# A helical minibinder against a VapC45 PIN-like domain

The starting design was a 64-residue minibinder that laid its second helix across the target, a VapC45 PIN-like domain-containing protein from Verrucomicrobiota.

Target: MRIYFDENFSHRIVSGMSEFQKAKPSEGISVIWTPDEFGKGAKDEEWSIVLTQDINIHRTRAQWEMCQQNKIGIFFFKPPRAGWSHWVIVREVVNRWEEIKLLAKQKRPFGFVIEQRKKKIVPL

Starting design: MMTIEEAKAQLREILRELKAGPVTREQRREGRFRLFLAEIVMIRAGPQDPELRALRREVFARVR

Co-folded model of the target and the binder:
Amino acid sequence: MRIYFDENFSHRIVSGMSEFQKAKPSEGISVIWTPDEFGKGAKDEEWSIVLTQDINIHRTRAQWEMCQQNKIGIFFFKPPRAGWSHWVIVREVVNRWEEIKLLAKQKRPFGFVIEQRKKKIVPL
Amino acid sequence: MMTIEEAKAQLREILRELKAGPVTREQRREGRFRLFLAEIVMIRAGPQDPELRALRREVFARVR
């Protein structure tokens, strides 16, 4: 399974999560910053699960429908009112990591929303 | 699945809007979504498309 973080995540955050995940090599999970994989021809069977900070997909039915047509699995980190400062987003990614990995096993397409104030990761 | 040509077309469209005046909140959100789709296309594609790379950089800079 490949878990991609989009370009809106800092490369340092993604590298840190990659190192943490390497402690569990039997889980078969690679943590990837999307720009590092451009032009590599990743295959659909490798699962394109993408973590993003874009709030509009939840509010725009057309955008959600386009994600479904592209057969991607999405976790949207909805920005809190104060926004995603460095340590706030780091804490959120780490705290949600086990649930993200569990939900990511579902057949694509899927979409979920992660909100700082809500304990549950909910479907789009 | 979105093709390379479709990814370029949708980025050209939003880039024209972003260049036409002050960037609205809705344009910023739409641009970020179109960047997200283009990222997926680029990791699944083989050879790098130089125009797609350039379009992504321009849109990214304007919706940051």

Binder helix 2 reached from the target's helical Gln63 and Met66, across strand residues Val50 and Ile74, to loops carrying Asp6, Glu7 and Phe38. Helix 3 also met those loops. All structures and binding effects here were computed, not measured. Each variant was built from and compared with the best design so far, called the reference. Edited residues are always the binder's, and their contact partners the target's.

## Helix 2 and the following loop

The first variant put phenylalanine in place of Ile43 and tyrosine in place of Arg44. Ile43 had rested against target Tyr4, Thr34 and Phe38, while Arg44 formed a salt bridge with Asp44. The bottom line was poorer predicted binding. No reliable pose emerged, so crowding by the rings and loss of the charge remained guesses.

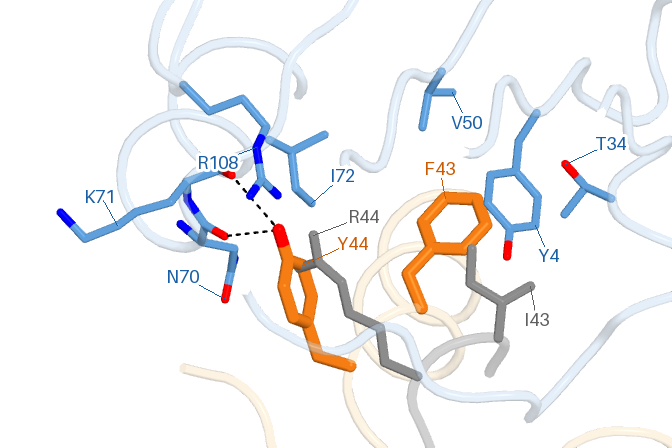
Phe43 and Tyr44 near target Tyr4, Thr34 and Asn70, with old side chains gray, new ones orange and target residues blue. Here and below, any dashes link polar atoms that lie close in one sampled model; the description keeps to bonds found in a majority of the models.

Next came tryptophan in place of Met1, methionine in place of Arg29, leucine in place of Phe33 and lysine in place of Ala45. The originals lay by target Asn70, Arg59, Met66 and Gly41, respectively. Binding-wise, this variant was predicted to be impaired. Its placement was uncertain, and no single edit could be blamed.

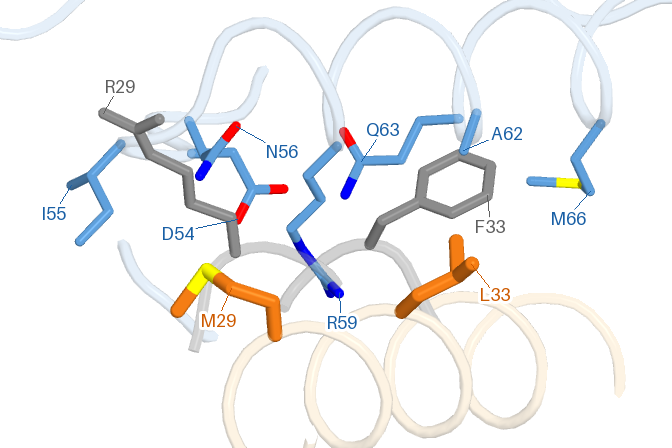
Leu33 and Met29 with target Asp54, Arg59 and Gln63.

Another variant had glycine in place of Phe36, asparagine in place of Ile40, glutamate in place of Ala45 and alanine in place of Arg56. Phe36 had covered target Val50, Ile72 and Ile74, a patch Ile40 grazed; Ala45 hydrogen-bonded to Gly41 through the backbone, and Arg56 paired with Glu7. The variant was expected to associate less readily than the reference. It found no dependable pose, plausibly because it surrendered both hydrophobic surface and a salt bridge.

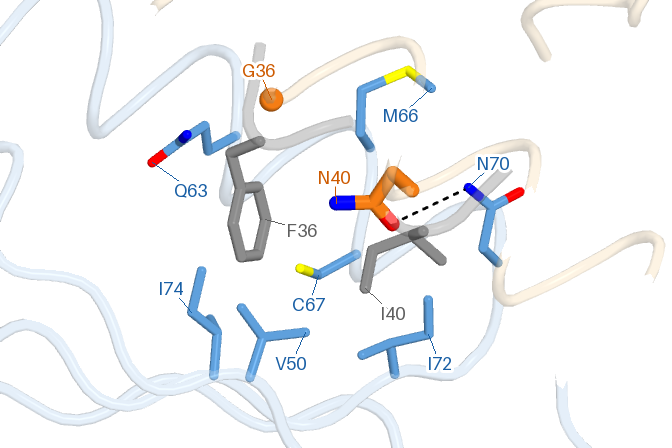
Gly36 and Asn40 with target Val50, Ile72 and Ile74.

Serine in place of Pro47 altered a loop residue with no lasting target contact. According to the prediction, this variant bound better, and it became the reference. Ser47 only brushed target Gly39, while binder Glu39 gained a hydrogen bond to Thr34 and binder Arg44 lost its salt bridge. A more flexible loop may have let the helix settle.

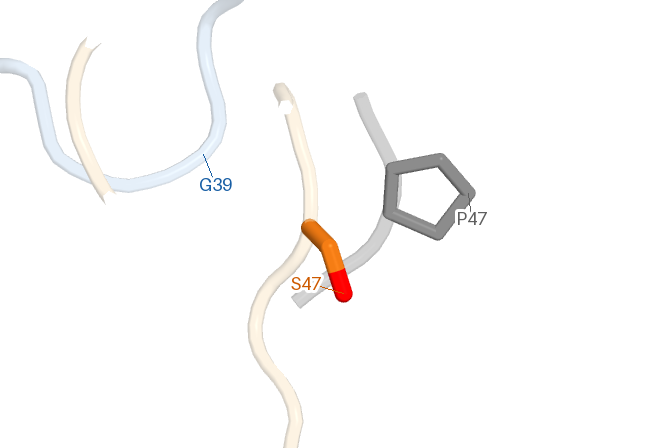
Serine in place of Pro47, beside target Gly39.

Asparagine in place of Leu37 and leucine in place of Met42 changed residues lying against target Met66 and Phe38, respectively. Predicted affinity was lower than the reference's. Both contacts survived, but the binder shifted and its Glu39 lost hold of target Glu7, which may have contributed.

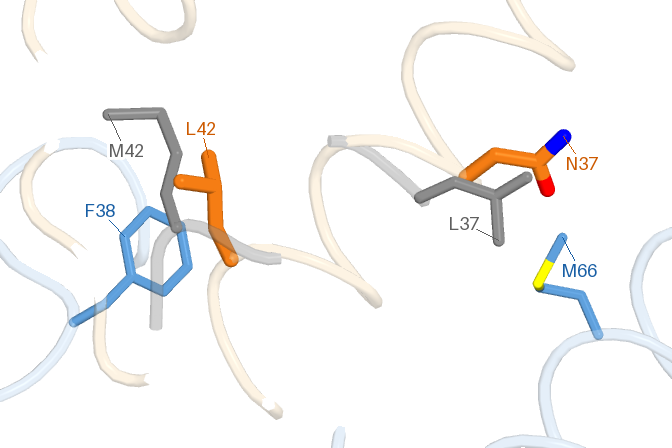
Leu42 and Asn37 with target Phe38 and Met66.

## Along the target's acidic loops

Aspartate in place of Arg29 came with methionine in place of Glu39. Arg29 had paired with target Asp54, and Glu39 sat against Asp6 and Glu7. The net result was improved predicted binding, and both edits were kept. Met39 nestled against target Asp6, Thr34, Phe38 and Ile49, Asp29 hydrogen-bonded to Asn56, and binder Glu30 gained a salt bridge to Arg59. Removing a carboxylate from acidic, partly greasy surroundings probably helped, though neither edit was tested alone.

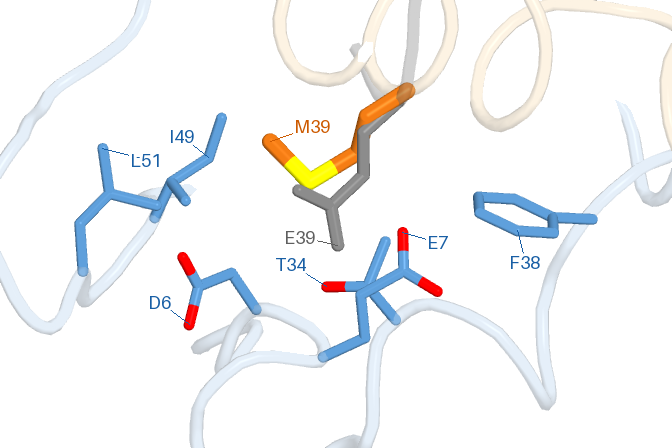
Methionine in place of Glu39, among target Asp6, Glu7, Thr34 and Phe38.

Leucine in place of Met42, which lay on target Phe38, was then tried by itself. In binding terms, the modelled variant was impaired. Leucine preserved that packing and the backbone hydrogen bond to Gly39, so its own contacts did not explain the loss.

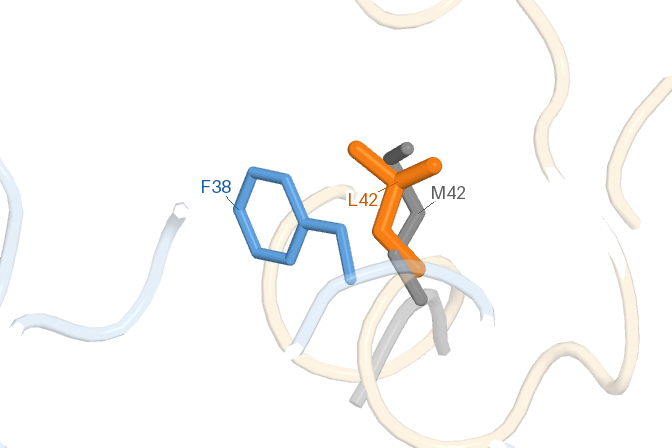
Leucine in place of Met42, beside target Phe38.

Aspartate in place of Ala45 changed a residue whose backbone hydrogen-bonded to target Lys40 and Gly41. The variant was predicted to associate less readily than the reference. Asp45 held no steady contact, the pose moved, and binder Arg32 lost a salt bridge to target Asp54. Aspartate may have disturbed the local backbone geometry.

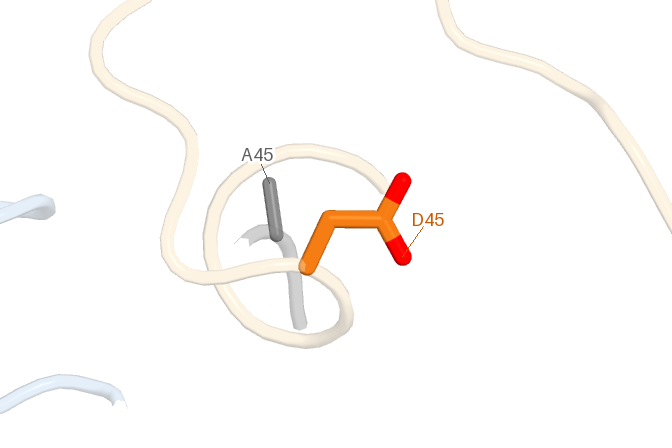
Aspartate in place of Ala45, with the old binder laid onto the new pose and no target residue close enough to draw.

The next variant combined asparagine in place of Leu37, leucine in place of Met42, lysine in place of Pro50 and tryptophan in place of Phe60. Pro50 had no regular partner; the others touched target Met66, Phe38 and Glu7, respectively. By the prediction, it bound better than the reference, and all four edits were carried forward. Trp60 stayed on Glu7, Lys50 remained free, and a shift brought binder Met39 onto target Val50 and binder Ile40 onto Met66. Since the first two edits had lost earlier, the helix 3 pair may have helped, but the background had also changed.

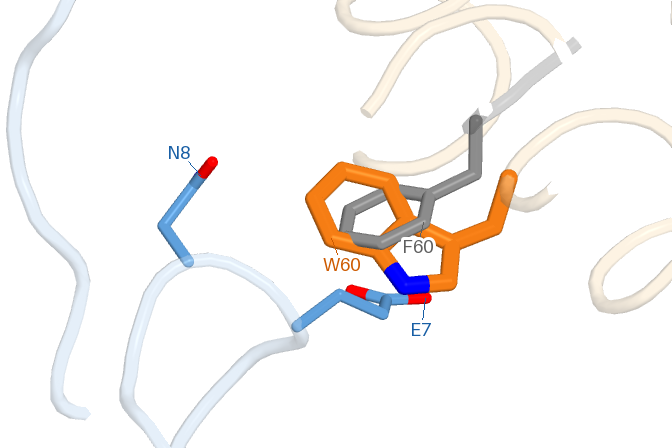
Tryptophan in place of Phe60, with target Glu7 and Asn8.

## Helix 2 against the target's helix and strands

Alanine in place of Phe33 and isoleucine in place of Phe36 came with alanine in place of Gly46 and lysine in place of Arg53. Phe33 had touched target Arg59, Ala62 and Gln63, and Phe36 met Gln63, Cys67 and Ile74. Gly46 skimmed Gly39, and Arg53 hydrogen-bonded to the Asp36 backbone. Computed affinity fell far below the reference's. Ala33 retained only Arg59, and Ile36 no longer reached Cys67 or Ile74, suggesting lost hydrophobic packing, though no edit was isolated.

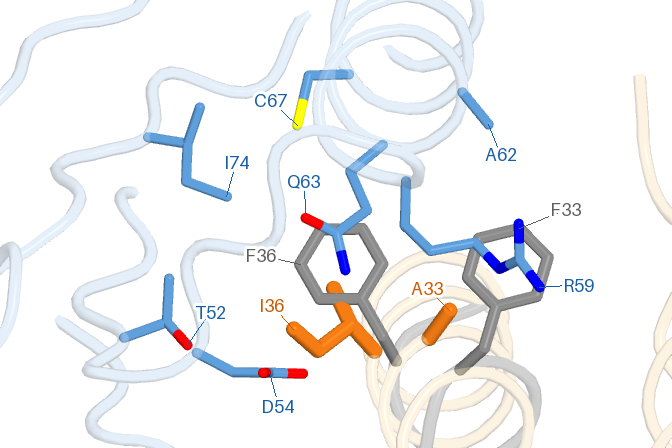
Ile36 and Ala33 with target Arg59, Gln63, Cys67 and Ile74.

Methionine in place of Asn37 lengthened a side chain that just grazed target Met66. The upshot was much poorer predicted binding. Met37 reached Met66, Asn70 and Ile72, but the binder moved, and its Glu30 and Phe33 left target Arg59. The local gain apparently cost better contacts farther along the helix.

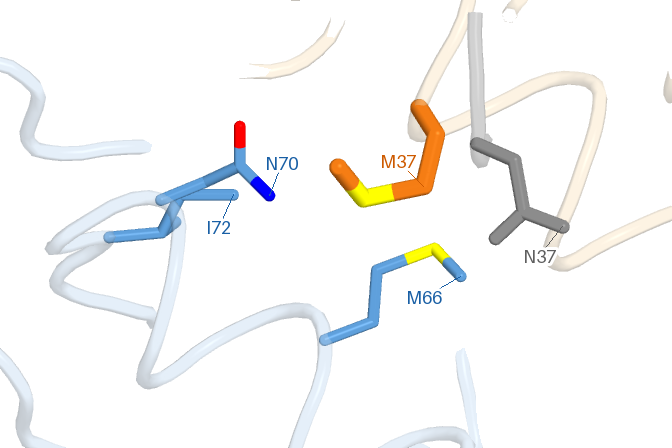
Methionine in place of Asn37, with target Met66, Asn70 and Ile72.

Leucine in place of Ile40 reshaped a residue resting on target Met66, Asn70 and Ile72. Binding-wise, the prediction was essentially unchanged, and the reference stood. Leucine kept those partners and added Cys67, suggesting room for either aliphatic shape.

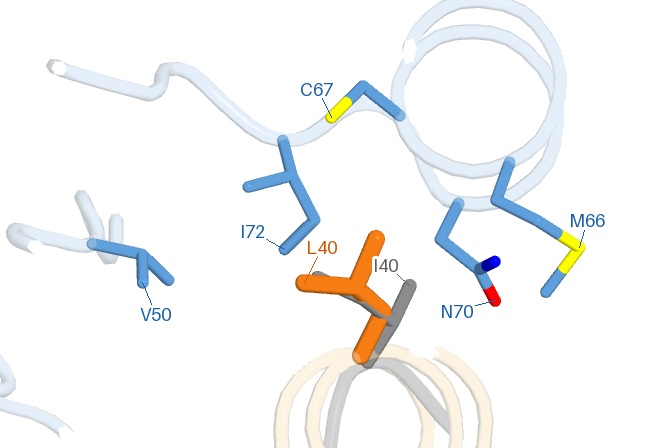
Leucine in place of Ile40, with target Met66, Cys67, Asn70 and Ile72.

Methionine in place of Phe36 exchanged the ring that met target Gln63, Cys67 and Ile74. This variant was expected to associate far less readily than the reference. It could not be placed reliably; a flexible chain probably could not replace the broad, rigid ring.

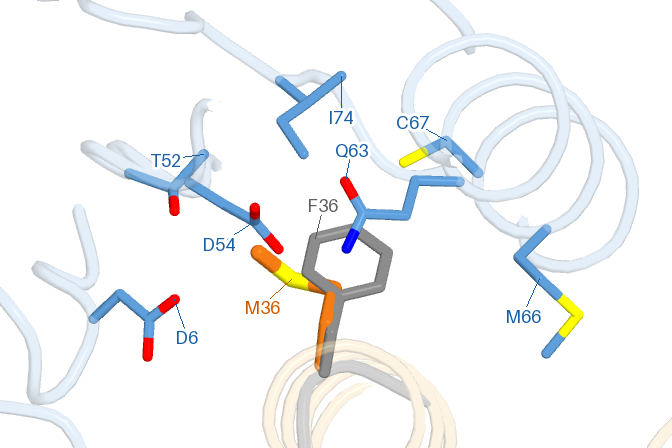
Methionine in place of Phe36, with target Gln63, Cys67 and Ile74.

Tyrosine in place of Leu35 accompanied tryptophan in place of Met39. Leu35 had lightly touched target Glu7, while Met39 fitted among Asp6, Thr34, Phe38 and Val50. According to the prediction, the variant bound far worse. With no trustworthy pose, excess bulk was only a plausible explanation.

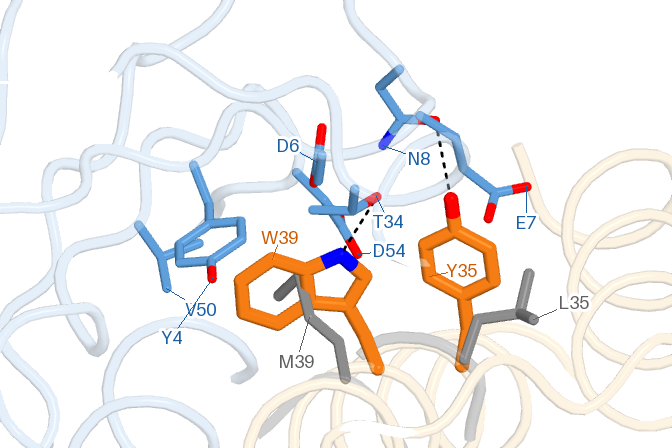
Trp39 and Tyr35 with target Asp6, Glu7, Thr34 and Val50.

Leucine in place of both Asp29 and Phe36 was combined with tyrosine in place of both Arg53 and Trp60. Asp29 had hydrogen-bonded to target Asn56 and Arg53 to the Asp36 backbone; Phe36 lay on Gln63, Cys67 and Ile74, and Trp60 on Glu7. Predicted affinity was much lower than the reference's. Tyr60 gained a hydrogen bond to the Glu7 backbone, but the earlier bonds vanished and Leu36 retained only Gln63. Losing the ring at 36 was again a likely contributor.

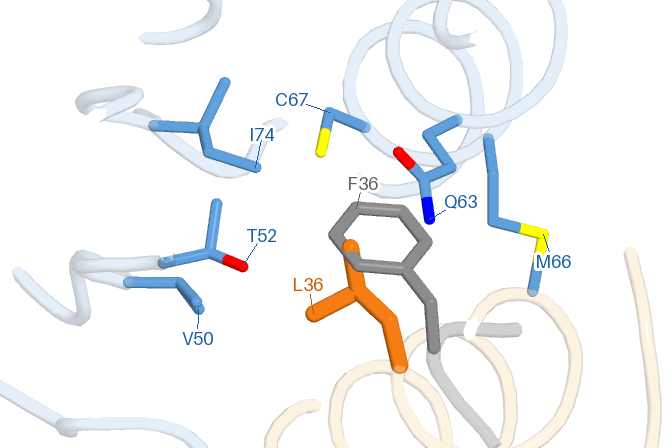
Leucine in place of Phe36, with target Gln63, Cys67 and Ile74.

Leucine in place of Phe33, now alone, changed the residue lying on target Arg59, Ala62 and Gln63. The bottom line was improved predicted binding, and the edit was kept. Leu33 still touched Arg59 and Ala62. Binder Arg32 gained a hydrogen bond to target Asn8 and packing against Arg59, although binder Glu30 lost its salt bridge. The smaller hydrophobe may have let its neighbours seat better.

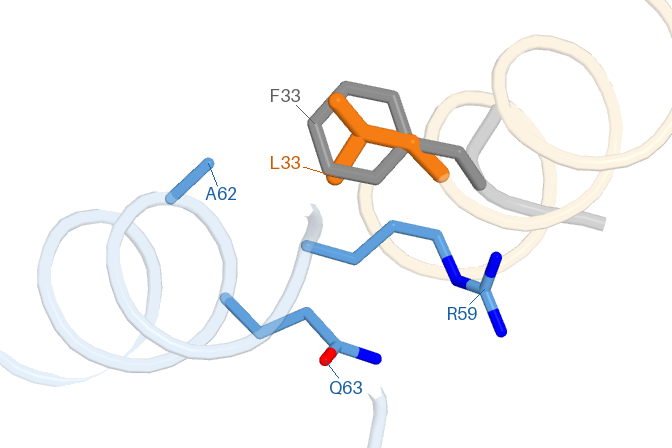
Leucine in place of Phe33, with target Arg59, Ala62 and Gln63.

## The whole interface

That variant was the best overall, with a confidently modelled interface and far better predicted binding than the start. It carried Asp29, Leu33, Asn37, Met39, Leu42, Ser47, Lys50 and Trp60.

Final design: MMTIEEAKAQLREILRELKAGPVTREQRDEGRLRLFNAMIVLIRAGSQDKELRALRREVWARVR

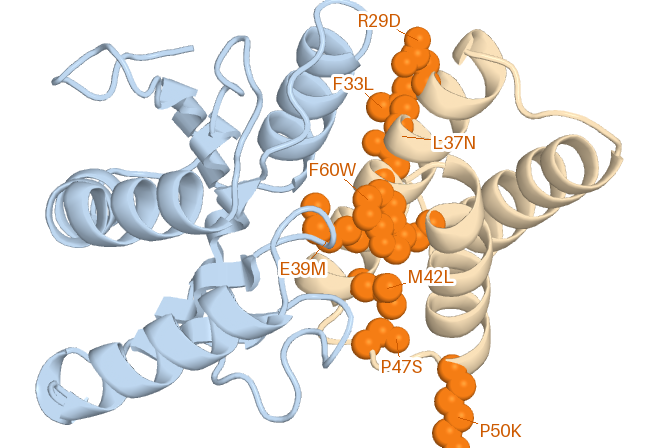
The final complex, with the target pale blue, the binder pale orange and side chains that differ from the start as orange spheres.

The predictions favored a helix with phenylalanine at 36 against target Gln63, Cys67 and Ile74; every variant replacing it fared worse. Around it they favored moderate hydrophobes: leucine at 33, methionine at 39, isoleucine or leucine at 40, and the retained Ile43 on target Tyr4 and Phe38. Serine was preferred to proline at loop position 47. Complementary charges edged the final interface, with binder Asp29, Arg32 and Arg56 paired with target Arg59, Asp54 and Glu7, respectively.

The predictions disfavored methionine at binder position 37, aspartate at 45, leucine at 42 as a lone edit, and paired aromatic edits at 35 and 39 or at 43 and 44. Keeping the whole helix seated appeared to matter more than adding contacts at one residue.